The target is a nucleotidyltransferase domain-containing protein from Chitinophagaceae.

Target sequence: MDNRVAQIAKEYKTNLQQIYGNELAELVLFGSHARGDYHEESDIDFAIVLHSPDTRASAELIKTSPLSSRLSIKYGVAISSLPVALHKKQTSMLGVYREIRKDGITI

Starting minibinder sequence: MSERRVIVIVFRFPPLSDDPEERKREAERVAEAAKRELERRGFKRVRFFLVENEDGSYNIILEARGEEVEYKGITLAGFPVKVRYID

Predicted complex (target, then binder):
Amino acid sequence: MDNRVAQIAKEYKTNLQQIYGNELAELVLFGSHARGDYHEESDIDFAIVLHSPDTRASAELIKTSPLSSRLSIKYGVAISSLPVALHKKQTSMLGVYREIRKDGITI
Amino acid sequence: MSERRVIVIVFRFPPLSDDPEERKREAERVAEAAKRELERRGFKRVRFFLVENEDGSYNIILEARGEEVEYKGITLAGFPVKVRYID
């Protein structure tokens, strides 16, 4: 993981912790930056893992969009966020959850 | 100033549920949120389209008119924006 990506991930987690408190189970870096096969224009992909089994990605994206925009602008990067329920992150066979489990780096 | 520029923005929203109806509803909610954000930023005639892919993901396509300002680092509903002008 690139040192700049690690710095961004730390700041993102700190701010997400302020929004979610104990509801934030994990912040997971996944995709090309986690695998190490990124290029200069690659998005930085994060899974926002939440405890609630009723997590609705659309609602959480709306809630966190100002933060992801602010950090994207601050660092000149493209942050892609994916809110997911912890139980699905742990157990779902859908491809994105399997990718998060396989490649993910917990911040 | 000028509203002649046309912007096309494409997101790919992955399948997060085994329920196809929930996949569609979530993609619609994300698209509507992205539309509202563009309107808040001053874009006009904002509309979106959803295209389902074979793997159950959706491409969310937004078209809008507005004057280009710096869009580097902009996210819409948590997705990064790559702005394309098609004057």

Every structure and every verdict on binding here is a prediction from a modelled interface, not a measurement.

Would the binder substitutions p.Ser17Trp, p.Glu26Lys and p.Leu76Trp be a gain or a loss for binding? A large predicted loss, so the starting design remains the running best. Binder Glu26 originally hydrogen-bonds to target Ser58 and the backbone of Ala57 and Ser58, beside Arg56. Lysine cannot accept such bonds and brings a like charge, while bulky tryptophans replace lightly contacting loop residues. Either could matter, but the variant cannot be placed reliably.

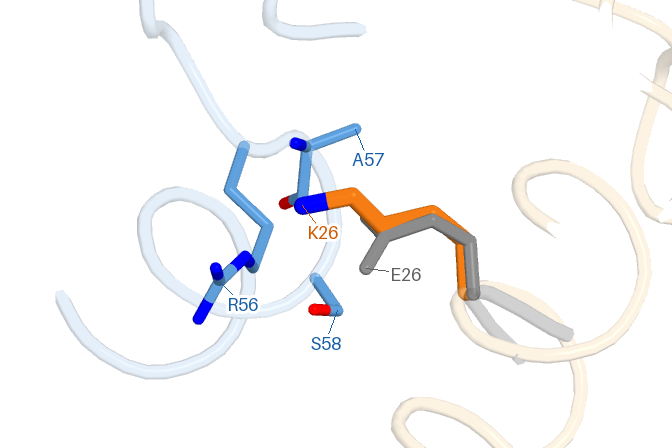
Overlaid on the earlier pose, p.Glu26Lys is shown by target Arg56, Ala57 and Ser58, with the old side chain gray, the new one orange and target residues blue. The close-ups each come from a single predicted structure, whose polar contacts are dashed; the text follows the consensus of the predictions, so the two can differ.

Put plainly, do p.Val30Ile, p.Lys72Arg and p.Gly78Asp help or harm binding? They harm it greatly in the prediction, leaving no trustworthy pose. In the running best, binder Val30 meets target Ser58, binder Lys72 meets target Gly76, and binder Gly78 bonds backbone to backbone with target Ser81. That close approach may leave no room for aspartate.

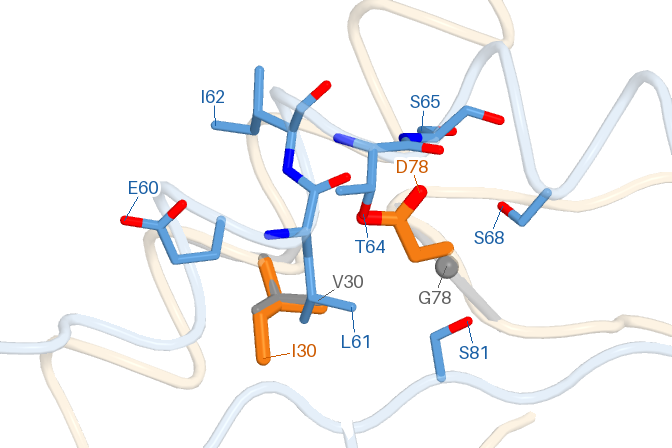
Overlaid on the earlier pose, p.Gly78Asp and p.Val30Ile appear with target residues including Leu61, Ile62, Ser65 and Ser81.

With p.Ile7Val, p.Phe48Tyr and p.Val83Ile, would the binder hold on more firmly? No, about as firmly as before, the model suggests. These conservative strand substitutions make no lasting target contact before or after. Binder Gly78 gains a backbone hydrogen bond to target Ser65, but only improvements are carried forward, so the running best stands.

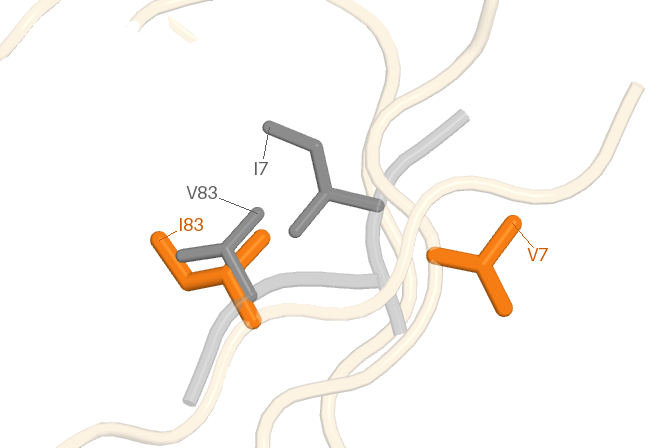
The sites of p.Ile7Val and p.Val83Ile have no target residue near enough to draw.

Would p.Phe13Tyr, p.Pro15Ala and p.Glu67Arg tighten or loosen the grip? They are predicted to tighten it, and this variant becomes the running best. Binder Phe13 only grazes target Ala57 and Leu61, whereas Tyr13 rests against Leu61 and hydrogen-bonds to the target's Ser58 backbone. The added hydroxyl is a plausible cause, though it is not tested alone. Binder Ala15 stays peripheral, and Arg67 makes no lasting contact.

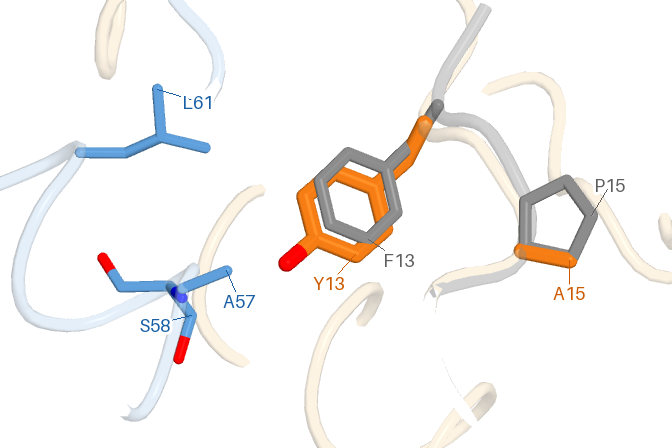
Here p.Phe13Tyr and p.Pro15Ala appear with target Ala57, Ser58 and Leu61.

Do p.Asp18Asn, p.Ala77Glu and p.Lys82Leu help or hurt? They badly hurt predicted binding. Binder Glu77 still bonds to target Ser65, and binder Asn18 still brushes target Leu94, but uncharged Leu82 cannot keep the binder's salt bridge to target Asp43. The backbone bond from binder Leu16 to target Lys88 also disappears, suggesting a wider disturbance.

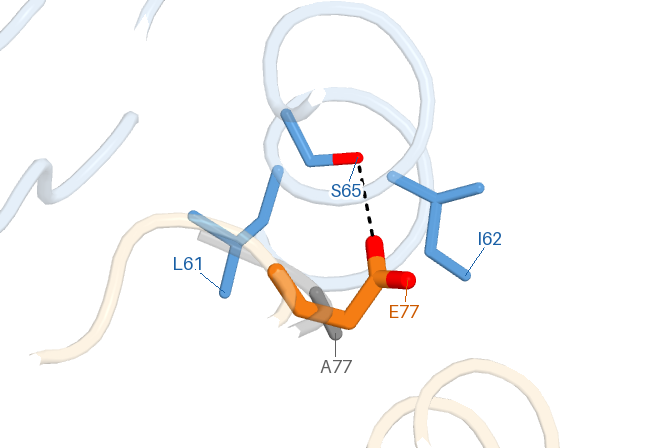
The site of p.Ala77Glu is shown with target Leu61, Ile62 and Ser65.

Do p.Asp18Ser, p.Glu26His and p.Val30Ile weaken or strengthen binding? They weaken it sharply in the model. Binder His26 still touches target Ser58 but lacks glutamate's hydrogen bonds to Ala57 and Ser58. Binder Ile30 extends to target Leu61 and Ile62, while binder Ser18 stays marginal. The extra packing apparently cannot replace a carboxylate at the start of the target helix, where exposed backbone NH groups favor an acceptor.

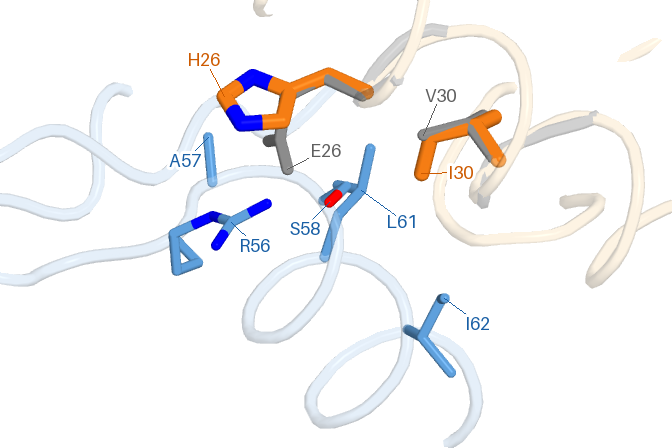
Target Arg56, Ala57, Ser58, Leu61 and Ile62 are drawn around p.Glu26His and p.Val30Ile.

Would p.Ser2Glu, p.Val30Lys and p.Ala77Leu be a gain or a loss? A large computed loss. The binder adopts another pose, losing Val30's contact with target Ser58 and Ala77's backbone bond to target Ser65. None of the new residues holds a contact. A long, charged lysine may be hard to accommodate where a small hydrophobic side chain fits.

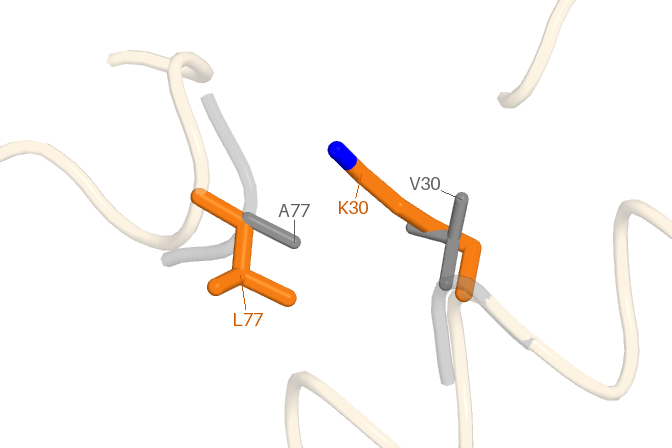
With the old binder overlaid on the variant's pose, p.Val30Lys and p.Ala77Leu have no target residue near enough to draw.

Would a binder carrying p.Pro14Glu, p.Lys72Ser and p.Ala77Gln hold on more firmly? No, less firmly, by the prediction. The pose shifts again, and the backbone bond from binder position 77 to target Ser65 is gone. Binder Pro14 lies against target Leu82 and Val96, but its replacement engages neither. A flexible, charged glutamate probably suits that hydrophobic patch poorly.

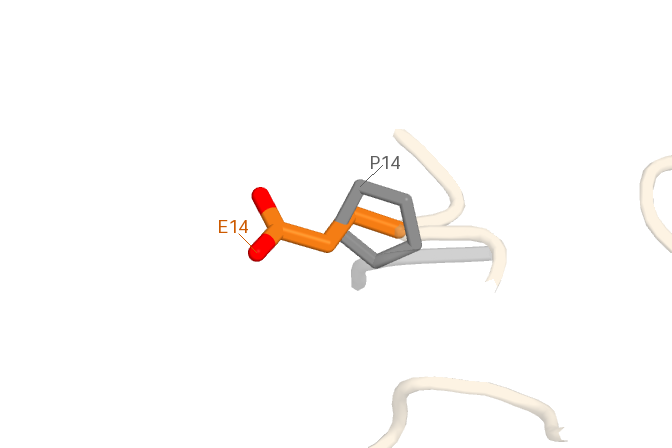
With the old binder overlaid on the variant's pose, p.Pro14Glu appears without nearby target residues.

Would p.Pro14Asp, p.Gly73Ser and p.Phe79Val tighten or loosen the grip? They loosen the modelled grip greatly. The binder sits differently, without Pro14's packing, Phe79's contact with target Leu61 or Gly73's light touch on target Ser69 and Ile73. Adding charge at one hydrophobic contact while shrinking another could explain this.

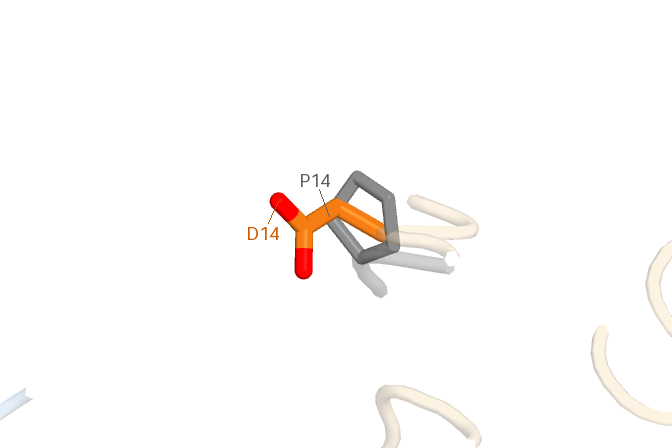
The old binder is overlaid on the variant's pose at p.Pro14Asp, with no target residue in range.

Do p.Ser17Thr, p.Arg29Leu and p.Ala33Leu help or hurt? They help predicted binding, and all three enter the running best. Binder Leu29 keeps the contact with target Ser58 while removing a positive charge near target Arg56. Binder Leu33 spans target Leu61 and Ile62, where alanine reaches only Ile62, and binder Thr17 stays peripheral. Less repulsion and fuller packing may both contribute.

Elsewhere, binder Glu26 gains a salt bridge to target Arg56, and binder Glu37 a hydrogen bond to target Ser65. Some contacts lapse, including the bonds from binder Tyr13 to target Ser58 and from binder Glu26 to target Ala57.

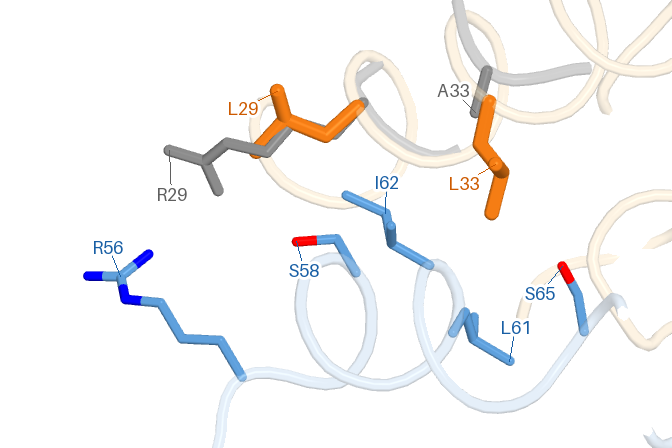
Here p.Arg29Leu and p.Ala33Leu appear with target Arg56, Ser58, Leu61, Ile62 and Ser65.

Do p.Lys24Arg, p.Glu37Gln and p.Arg41Lys weaken or strengthen binding? Neither; the prediction is steady. Binder Gln37 keeps the hydrogen bond to target Ser65, which evidently needs no charge. Binder Lys41 drops arginine's bond to target Ser69 at little apparent cost, and binder position 24 stays out of contact.

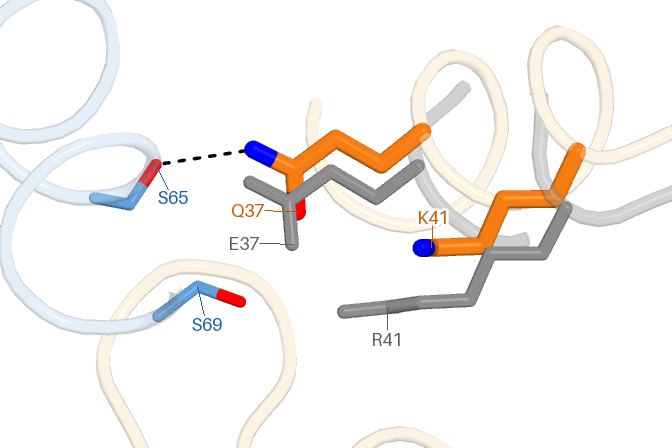
Target Ser65 and Ser69 are drawn beside p.Glu37Gln and p.Arg41Lys.

Would p.Pro14Tyr, p.Ala77Glu and p.Gly78Tyr be a gain or a loss? A heavy predicted loss, with no dependable pose. In the running best, binder Pro14 meets target Leu82, binder Ala77 skims target Leu61 and Ser65, and binder Gly78 pairs with the target's Ser81 backbone. Every replacement is larger, so crowding is a reasonable guess.

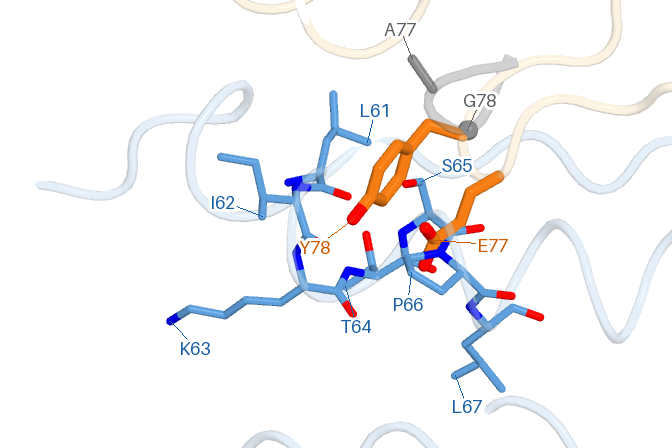
Overlaid on the earlier pose, p.Gly78Tyr and p.Ala77Glu appear beside the target stretch from Leu61 to Leu67.

In plain terms, do p.Pro20Ala, p.Arg41Lys and p.Phe48Ile help or harm? Neither, really, in the model. Binder positions 20 and 48 have no lasting target contact either way. Binder Lys41 again gives up the bond to target Ser69, supporting the inference that this bond is dispensable.

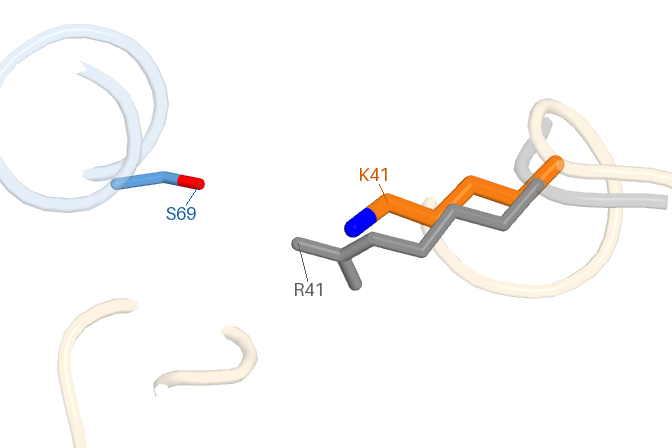
The site of p.Arg41Lys is shown with target Ser69.

Given p.Tyr13Gln, p.Ala15Ile and p.Val30Asn, would the binder hold on more firmly? No, it is expected to hold far less firmly, and its placement is uncertain. Binder Val30 lies against target Ser58 and Leu61, a spot that polar asparagine may suit poorly. Removing binder Tyr13's ring nearby, or enlarging binder Ala15 beside target Leu94 and Val96, could also contribute.

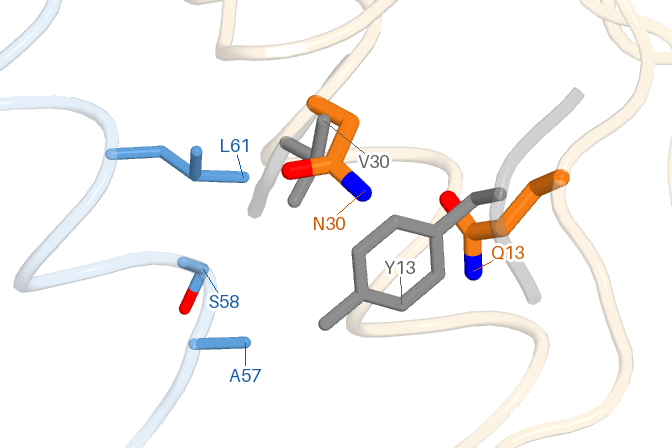
Here p.Val30Asn and p.Tyr13Gln appear with target Ala57, Ser58 and Leu61.

Would p.Glu37Gln, p.Phe48Ile and p.Val81Ala tighten or loosen the grip? Likely neither, according to the prediction. Binder Gln37 again preserves the bond to target Ser65, and the other two positions stay off the interface. Binder Pro14 regains its contact with target Val96 without clear benefit.

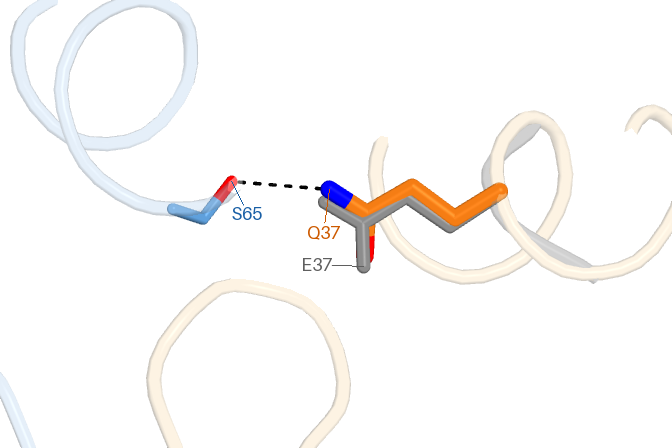
Target Ser65 is drawn beside p.Glu37Gln.

Do p.Met1Asn, p.Pro20Ala and p.Ile74Phe help or hurt? They help computed binding, making this variant the running best. Their own contacts do not explain why: none holds onto the target, and binder Ile74's contact with target Ser72 is lost. The effect may be indirect, since binder Pro14, Tyr71 and Lys72 now settle against target Val96, Ile73 and Gly76, respectively.

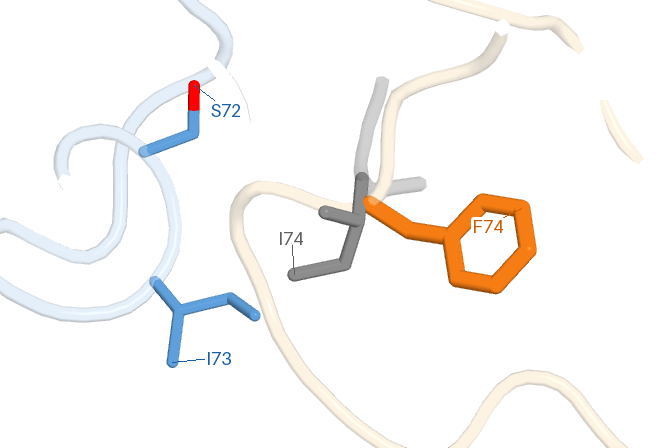
The site of p.Ile74Phe is shown with target Ser72 and Ile73.

Do p.Arg25Lys, p.Leu33Ala and p.Phe79Met weaken or strengthen binding? They are predicted to weaken it. Binder Ala33 no longer reaches target Leu61, and binder Met79 keeps target Leu61 but loses Leu82. The bonds from binder Glu37 and Arg41 to target Ser65 and Ser69 also go. Thinner packing seems to outweigh both the removal of binder Arg25's like charge near target Arg56 and the return of binder Tyr13's hydrogen bond.

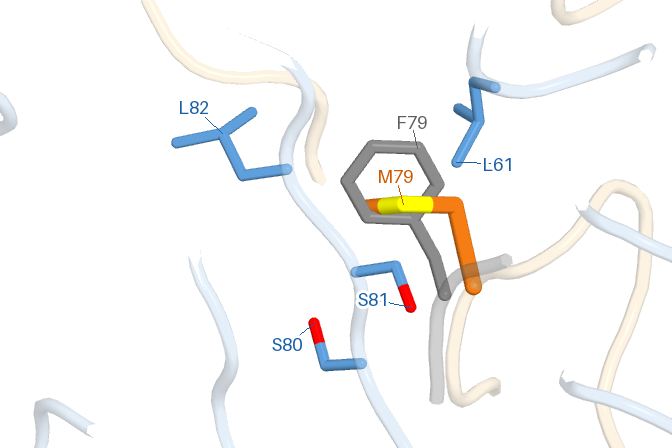
Target Leu61, Ser80, Ser81 and Leu82 are drawn around p.Phe79Met.

Would p.Leu16Trp, p.Arg36Leu and p.Tyr71Trp be a gain or a loss? A large loss in the model. Binder Leu16 nestles against target Leu82 and Tyr97 while its backbone bonds to target Lys88 and Tyr97. Tryptophan keeps only the Tyr97 bond, suggesting it is too bulky. The binder also loses Tyr71's contact with target Ile73, Phe79's with target Leu82 and Arg36's faint one with target Ile62.

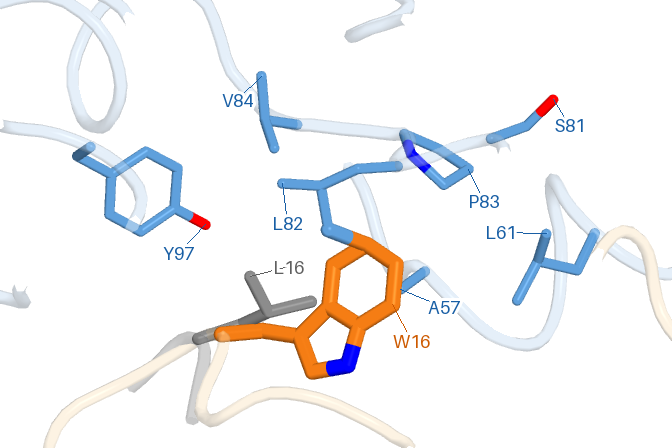
Here p.Leu16Trp appears among target residues including Leu82, Pro83, Val84 and Tyr97.

Simply put, do p.Ala15Lys, p.Tyr71Phe and p.Ala77Ser help or harm? They severely harm predicted binding. Binder Lys15 gains packing against target Leu94, but its neighbors Pro14 and Leu16 lose their holds on target Val96 and Lys88, perhaps because the loop is displaced. Binder Phe71 lacks tyrosine's contact with target Ile73. Binder Ser77 still skims target Leu61 and Ser65, while binder Glu37 loses its bond to that serine.

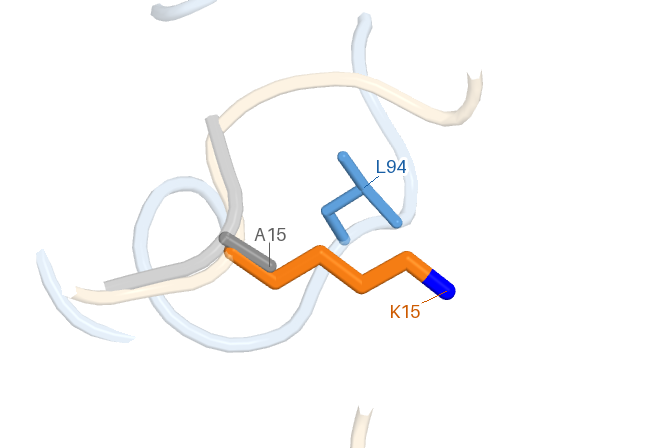
The site of p.Ala15Lys is shown with target Leu94.

The overall best design carries p.Met1Asn, p.Phe13Tyr, p.Pro15Ala, p.Ser17Thr, p.Pro20Ala, p.Arg29Leu, p.Ala33Leu, p.Glu67Arg and p.Ile74Phe. It is predicted to bind far better than the start, with a confidently modelled interface.

Final sequence: NSERRVIVIVFRYPALTDDAEERKREAELVAELAKRELERRGFKRVRFFLVENEDGSYNIILEARGREVEYKGFTLAGFPVKVRYID

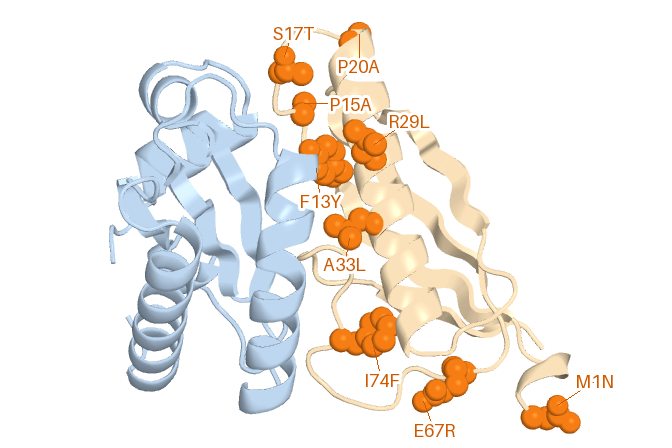
The whole final complex shows the target in pale blue and the binder in pale orange, with side chains that differ from the start as orange spheres.

The predictions favor a binder helix that complements the target from Arg56 to Ile62, though grouped substitutions make each residue's role an inference. On the binder, that means glutamate at 26 to pair with target Arg56 and Ser58, uncharged leucine at 29, compact valine at 30, and leucine at 33 to cover target Leu61 and Ile62. Farther along, binder position 37 accepts glutamate or glutamine, and 41 arginine or lysine.

In the binder's loops, the predictions favor Pro14 and Leu16 against the target's Leu82, Val96 and Tyr97 patch, with a small alanine between them. They also favor binder Tyr71 against target Ile73, alanine at 77, glycine at 78 for backbone pairing with target Ser81, and phenylalanine at 79 to bridge target Leu61 and Leu82. They argue against positive charge facing target Arg56, charged or polar side chains at binder positions 14 and 30, added bulk at 15, 16, 77 and 78, and smaller side chains at 33 and 79.